# Reading a minibinder interface one substitution at a time

The target is a peptidyl-prolyl cis-trans isomerase from Methylococcales.

Target sequence: MLINRLFQLYIATVLIMTTNACSAPDSKQDPKQTLVQGEAFLTDNAAKPGVVKTPSGLQYQVISEGTGKKPAASDSVTVNYTGSLISGTVFDEGKGITFPLNAVISGWTEGVQLMSEGSRYRFFIPSALAYGEHGAGRVIPPNAALIFDIDLIKVNR

Starting minibinder: SMSPFEELLEILEKAINGELSKEEFYEELIKFIEKWLAKFIFGLRFKQKFEELYKEGADIEKFIDAAEELAMMLA

This is the structural model for those sequences.
């Protein structure tokens, strides 16, 4: 009976609204402060051993290097990923997700092209190469810099 | 003006109440994602989930489960 599911969804929605009203702050900061904090993080991060900064401002660290082909922007790719804010809050993760590389945020489009099939990279993405001043729902605040761990599983030509 | 969360709940309600066939619900979910979530990585993840469910001929309840998960992310 599907009526019970609508009731369960309503109850879950009420619980989310009440916890959001009382929840700890992950946190609706002033967008200017979020931008400044992201820039400070990226400046410090670029100085760390093993971190590479590209001309766009994208930063990455090779966790492990694969042996396969690198994708082009016109390819589809299959990845595992974990996305987090610089605070450490994980906002999304996915396994075996396939998509056109030219249909994602520009930090991913550039970054995944650097990877060989079978690689695992960590990306540190300025907000301008991610979701910018608009953010993404309640999940990603305006001006947020993002961290993505990506496994490139397959390049689909 | 309705939020993405409120719009998704409306689509869910129609599906749960039997007002949409599985095919119509799938089409509404894809249109919803393309309207609101086209450039979001989690939007692409859910689009793929719905496409996979459709391709494998899954029951409407599996679509409802996935759509409820998406609604929780948008709440």
């Amino acid at each position: 009976m599907l009526i019970n599911r609508l009731f369960q969804l309503y109850i879950a929605t009420v619980l989310i609204m009440t916890t959001n009203a009382c929840s700890a702050p992950d946190s609706k900061q002033d967008p200017k402060q979020t931008l400044v904090q992201g820039e400070a993080f990226l400046t410090d991060n670029a100085a760390k051993p093993g971190v590479v900064k590209t001309p766009s401002g994208l930063q990455y660290q090779v966790i492990s290097e694969g042996t396969g082909k690198k994708p082009a922007a016109s390819d589809s790719v299959t990845v595992n990923y974990t996305g987090s804010l610089i605070s450490g809050t994980v906002f999304d993760e996915g396994k075996g997700i396939t998509f056109p590389l030219n249909a994602v945020i520009s930090g991913w489009t550039e970054g995944v092209q650097l990877m060989s099939e079978g690689s695992r990279y960590r990306f540190f993405i300025p907000s301008a190469l991610a979701y910018g001043e608009h953010g993404a729902g309640r999940v990603i605040p305006p001006n947020a810099a993002l961290i993505f761990d990506i496994d490139l599983i397959k390049v689909n030509r | 003006s309705m939020s993405p969360f409120e719009e998704l709940l409306e689509i869910l309600e129609k599906a749960i109440n039997g007002e949409l066939s599985k095919e119509e619900f799938y089409e509404e979910l894809i249109k919803f994602i393309e309207k609101w979530l086209a450039k979001f990585i989690f939007g692409l993840r859910f689009k793929q989930k719905f496409e996979e469910l459709y391709k494998e001929g899954a029951d409407i309840e599996k679509f409802i489960d996935a759509a409820e998960e998406l609604a929780m992310m948008l709440a």

Every structure and every effect on binding described here is a computational prediction, not a measurement.

## The binder's C-terminal end, central loop and helix 3

Step 1. In silico, L74E should lower affinity for the target. Binder L74, in helix 4, has no stable contact with the target, yet with glutamate there the complex cannot be modelled reliably. The contacts do not explain this. The starting design remains the incumbent, the best design so far, on which the next substitution is made.

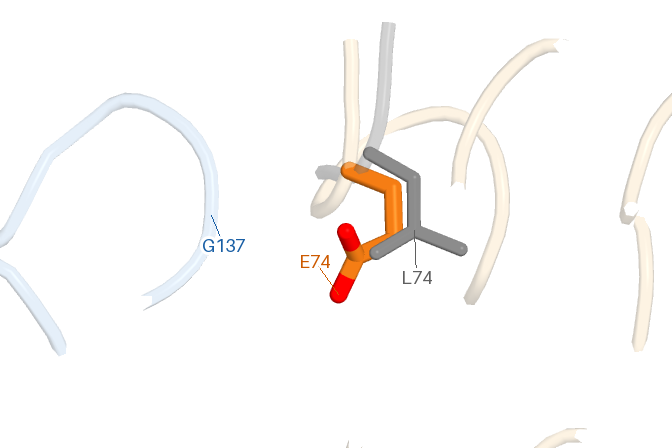
L74E near target G137, with the old side chain in gray, the new one in orange and the target in blue. Only one of the repeated predictions is pictured each time, with dashes for its possible hydrogen bonds; the text counts only contacts that most of the models share.

Step 2. For F40Y, the computed call is better binding, and it is carried forward. In this binder loop, either ring lies against target Y131 and A136. Tyrosine keeps the aromatic surface and adds a hydroxyl, but no new hydrogen bond appears at this position to account for the gain.

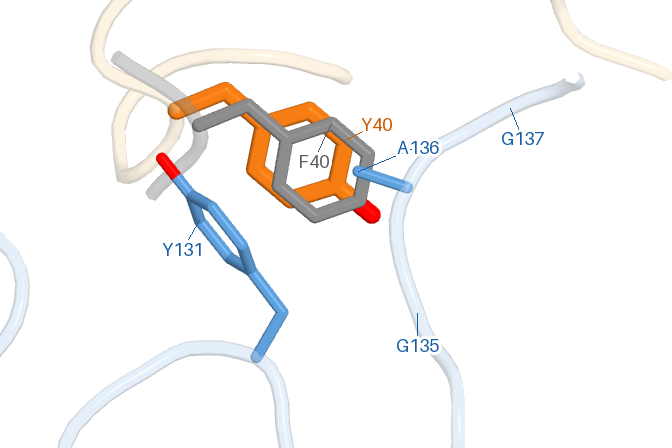
F40Y beside target Y131, G135, A136 and G137.

Step 3. Q48R, when placed in the incumbent, shifts predicted binding unfavorably and is dropped. Binder Q48, in helix 3, hydrogen-bonds to the backbone of target G96 and T98 and rests on I97. Arginine only grazes I97 and T98, and a new contact between binder I41 and target F99 does not compensate. Glutamine's shorter, neutral amide probably fits this strand's backbone better.

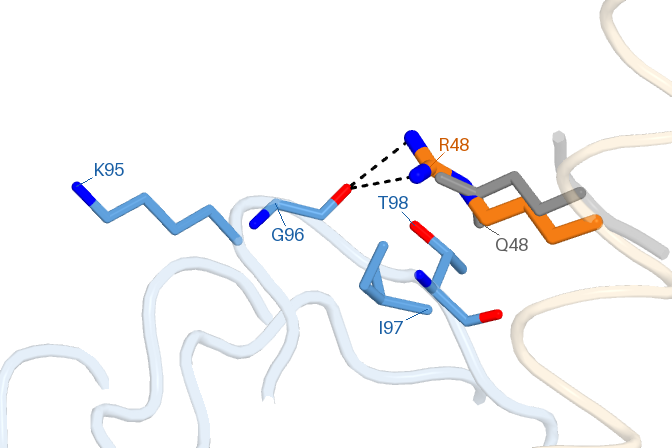
Q48R alongside target K95, G96, I97 and T98.

## Helices 1 and 4

Step 4. If E13F goes ahead, the incumbent is expected to be roughly matched as a binder. Binder E13, in helix 1, touches target L6, while phenylalanine reaches both L6 and L9 of the target. A ring against leucines looks chemically attractive, but the added contact brings no clear benefit, so E13 stays.

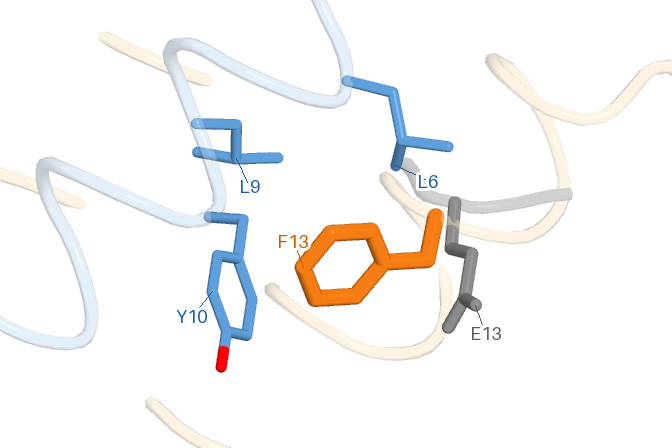
E13F with target L6, L9 and Y10.

Step 5. In silico, M73D should sharply lower affinity, and it is rejected. In the incumbent, M73 of helix 4 lies against target V139, and its backbone hydrogen-bonds to that of target R138. Aspartate leaves the binder without a dependable placement. A short, charged side chain is probably a poor replacement for methionine against a nonpolar valine.

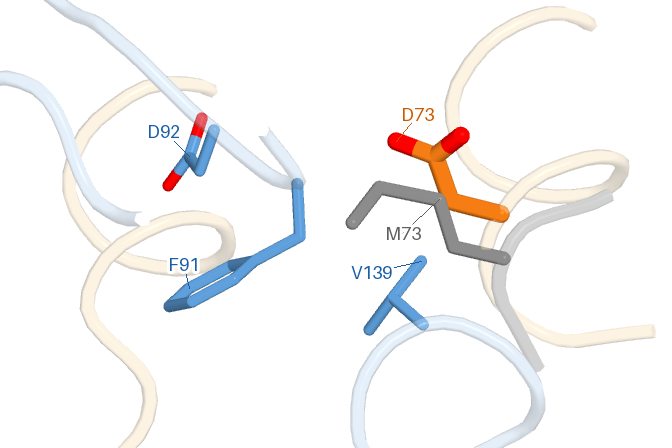
M73D with target F91, D92 and V139.

## Around the target's strands

Step 6. For R45V, the computed call is far worse binding. Binder R45, in helix 3, forms a salt bridge with target D92, hydrogen-bonds to the backbone of E93 and leans on I97. With valine, no convincing complex emerges. Valine has neither the reach nor the charge for those polar interactions, and it favors helices less, any of which could contribute. R45 is retained.

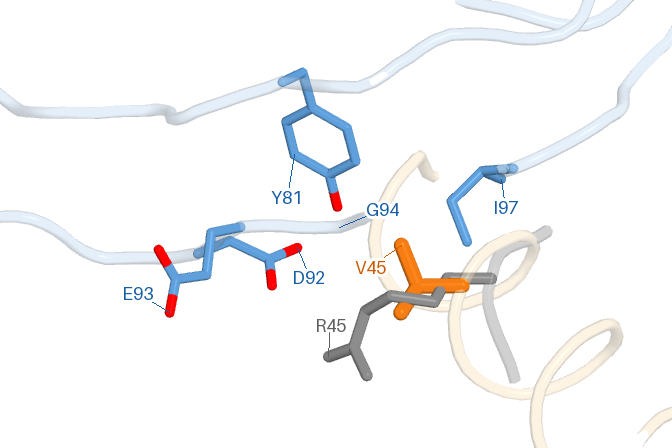
R45V among target Y81, D92, E93, G94 and I97.

Step 7. Placed in the incumbent, L44H shifts modelled binding favorably, and it joins F40Y. Both leucine and histidine at this helix 3 position contact target F99. Histidine's flat, partly polar ring may suit the phenylalanine and nearby backbone better, although the unchanged contact partner leaves the reason open.

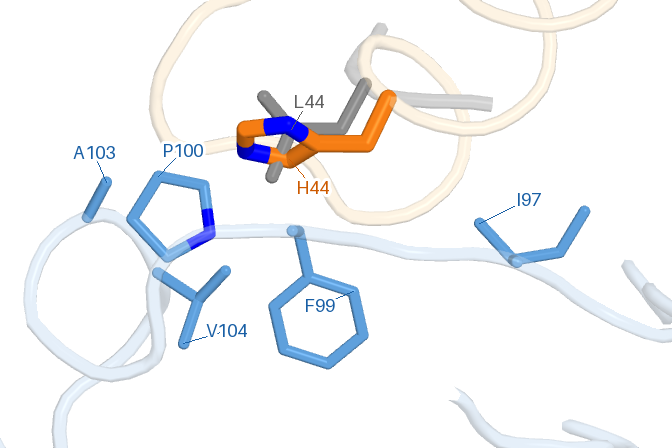
L44H near target I97, F99, P100, A103 and V104.

Step 8. If M73Q goes ahead, the incumbent is predicted to remain by far the better binder. Binder M73 now touches target D92 as well as V139, and keeps its backbone bond to R138. Glutamine merely brushes target F91 and R138. Since it is uncharged and close to methionine in size, the loss suggests that nonpolar character matters here. Methionine stays.

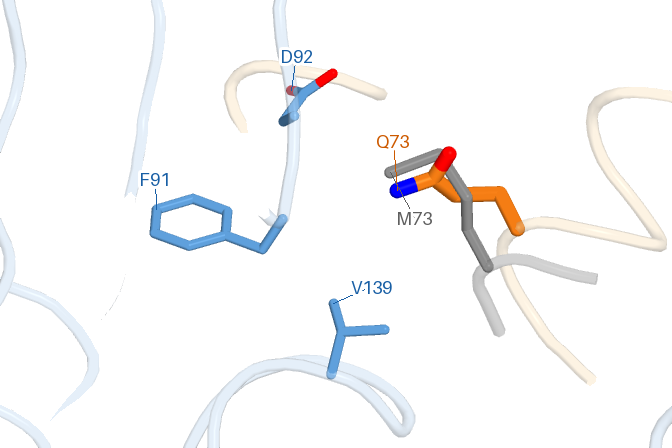
M73Q beside target F91, D92 and V139.

Step 9. In silico, M73K should greatly reduce affinity, and it too is discarded. The lysine makes a salt bridge with target D92 and a hydrogen bond to the backbone of F91, but gives up the V139 packing and the R138 backbone bond. New polar contacts need not mean a better design. Taken together, aspartate, glutamine and lysine suggest that methionine's hydrophobic side chain helps seat this end of helix 4 against the target loop.

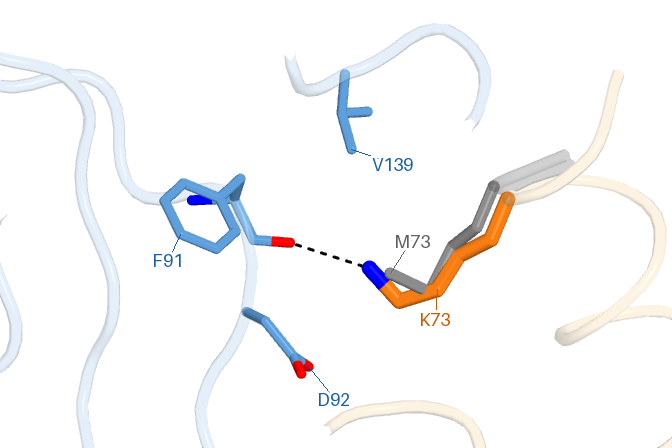
M73K near target F91, D92 and V139.

## Helix 1 and the turn into helix 3

Step 10. For E13V, the computed call is no real difference, so E13 is kept. Valine makes only marginal contact with target L6, which glutamate rests against. With charged, aromatic and small branched side chains all faring alike, binder position 13 appears to contribute little to recognition.

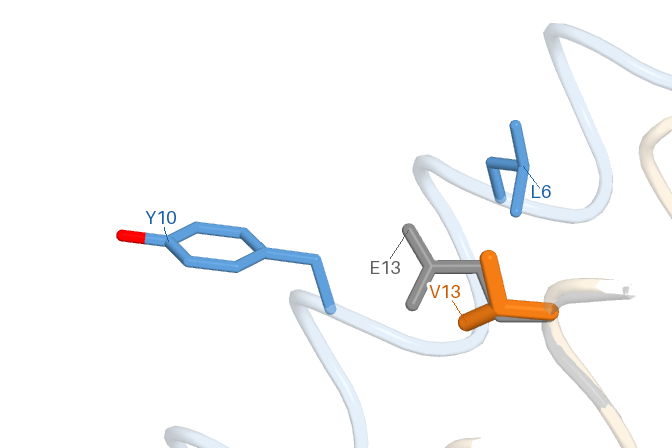
E13V with target L6 and Y10.

Step 11. A38P, when placed in the incumbent, gives a large favorable shift in predicted binding and is adopted alongside F40Y/L44H. Like alanine, proline in this binder loop hardly reaches target A103. The difference appears next door, where binder K39 now settles against target A103 and V104. Proline restricts the backbone, so it plausibly holds the loop in a shape that presents its neighbor to the target.

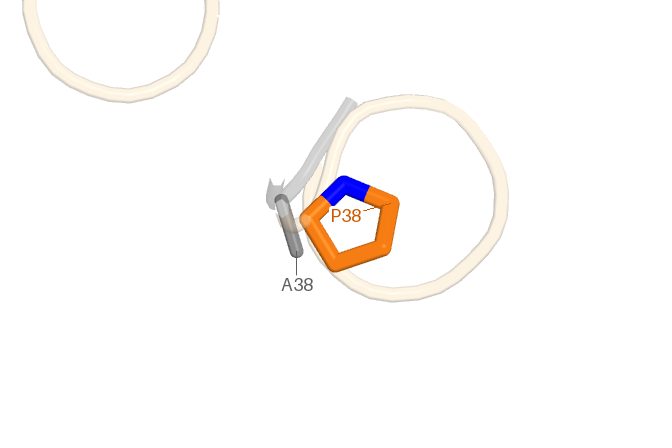
A38P, with no target residue close enough to be drawn.

Step 12. If L9A goes ahead, the incumbent should be about equalled in computed binding. Binder L9, in helix 1, meets the target's own L9, whereas alanine just skims target I11. The binder also shifts position, bringing its F5 onto target V14 and its L12 onto target F7. These new hydrophobic contacts may offset the lost one, so the tie does not show that the leucine is idle. L9 stays in the binder.

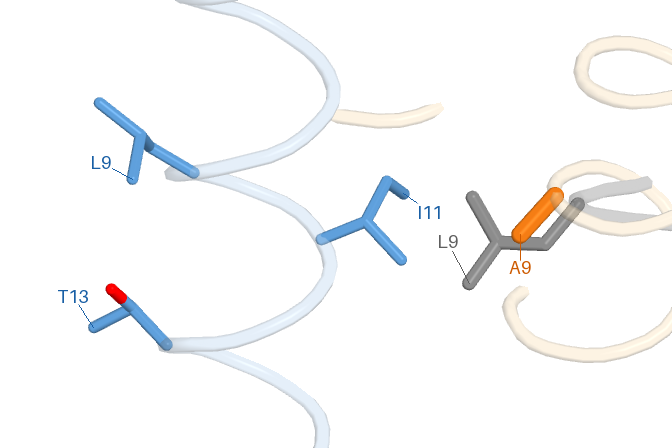
Binder L9A with target L9, I11 and T13.

Step 13. In silico, I41Y should lower affinity severely, and it is rejected. Binder I41, at the start of helix 3, nestles against target Y81, V104 and W108, while its backbone hydrogen-bonds to target Y131. The tyrosine variant yields no trustworthy bound arrangement. This hydrophobic site probably accommodates a compact, branched side chain but not a longer ring with a polar tip.

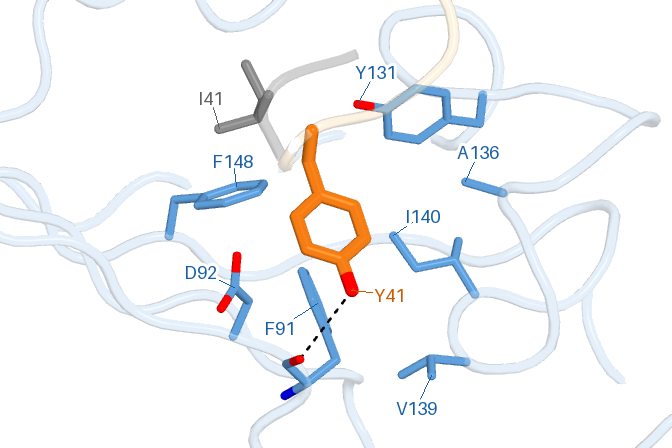
I41Y among target F91, D92, Y131, A136, V139, I140 and F148.

Step 14. For Y40F, the computed call is essentially unchanged binding, and Y40 remains. Both binder rings again contact target Y131 and A136. This reverses step 2 without a matching loss, for reasons the contacts do not reveal. The hydroxyl may matter less with P38 and H44 present, so the earlier gain should not be treated as a general rule.

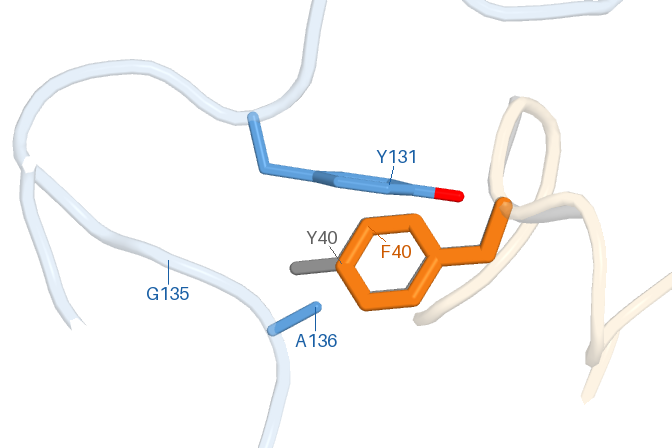
Y40F beside target Y131, G135 and A136.

Step 15. Placed in the incumbent, L12F causes a large unfavorable shift in modelled binding and is dropped. Binder L12, in helix 1, only lightly contacts target L9, while phenylalanine presses on target L6. Binder F5 gains target M17, and binder L9 gains target L6 and Y10, but the backbone of binder M72 loses its hydrogen bond to target R138. The bulkier ring may rearrange the helix packing at the expense of helix 4's hold.

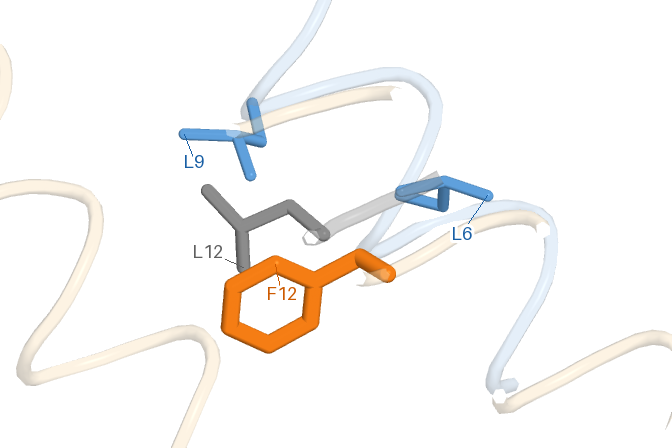
L12F with target L6 and L9.

Step 16. If P38F goes ahead, the incumbent is expected to be much the better binder, so proline stays. Phenylalanine itself lies against target A103, but binder K39 loses its contacts with target A103 and V104, and binder H44 loses the hydrogen bond it makes in the incumbent to the A103 backbone. Since proline outperforms both alanine and phenylalanine, loop shape seems to matter more here than direct contact.

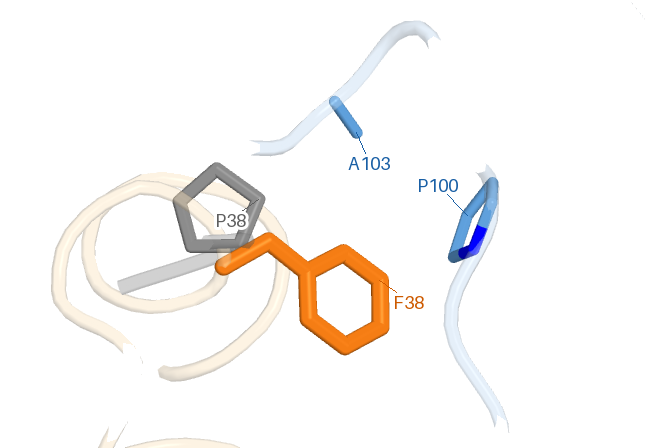
P38F near target P100 and A103, with the old binder superimposed on the new pose.

## The interface as a whole

The best design overall carries A38P/F40Y/L44H. It is predicted to bind far better than the starting design, and its interface is modelled with confidence.

Final sequence: SMSPFEELLEILEKAINGELSKEEFYEELIKFIEKWLPKYIFGHRFKQKFEELYKEGADIEKFIDAAEELAMMLA

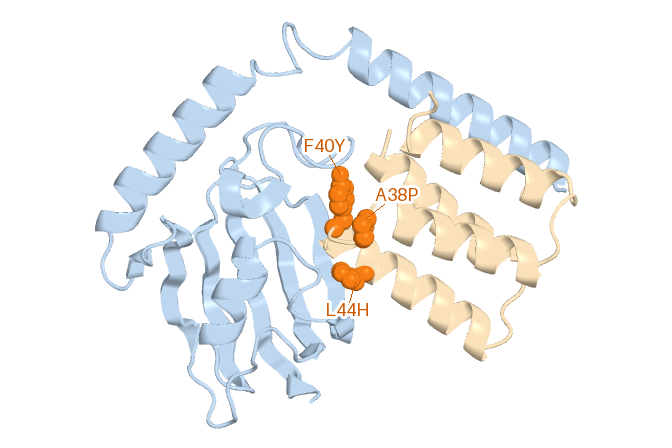
The final complex, with the target in pale blue, the binder in pale orange and the side chains changed by A38P/F40Y/L44H as orange spheres.

The predictions favor a binder whose central loop and helix 3 fit the target closely. They prefer proline at 38, apparently to set K39 against target A103 and V104, and accept either tyrosine or phenylalanine at 40 against target Y131 and A136. They favor compact, hydrophobic I41 against target Y81, V104 and W108, and histidine at 44, which in the final design contacts target F99 and bonds to the A103 backbone. Along the target's strands, they favor the long, positive R45 for target D92 and the amide of Q48 for the backbone of target G96 and T98.

In helix 4, the preference is for methionine at 73, beside target R138 and V139. Binder D65 and E68 form salt bridges with target R5, though neither is tested by substitution. Helix 1 supplies hydrophobic contact through F5, L9 and I16, and tolerates the changes tried at 9 and 13.

The predictions argue against polar or charged replacements at binder position 73, glutamate at 74, valine at 45, arginine at 48, and bulky aromatic rings at 12, 38 or 41. Above all, they disfavor new contacts that come at the cost of existing backbone hydrogen bonds.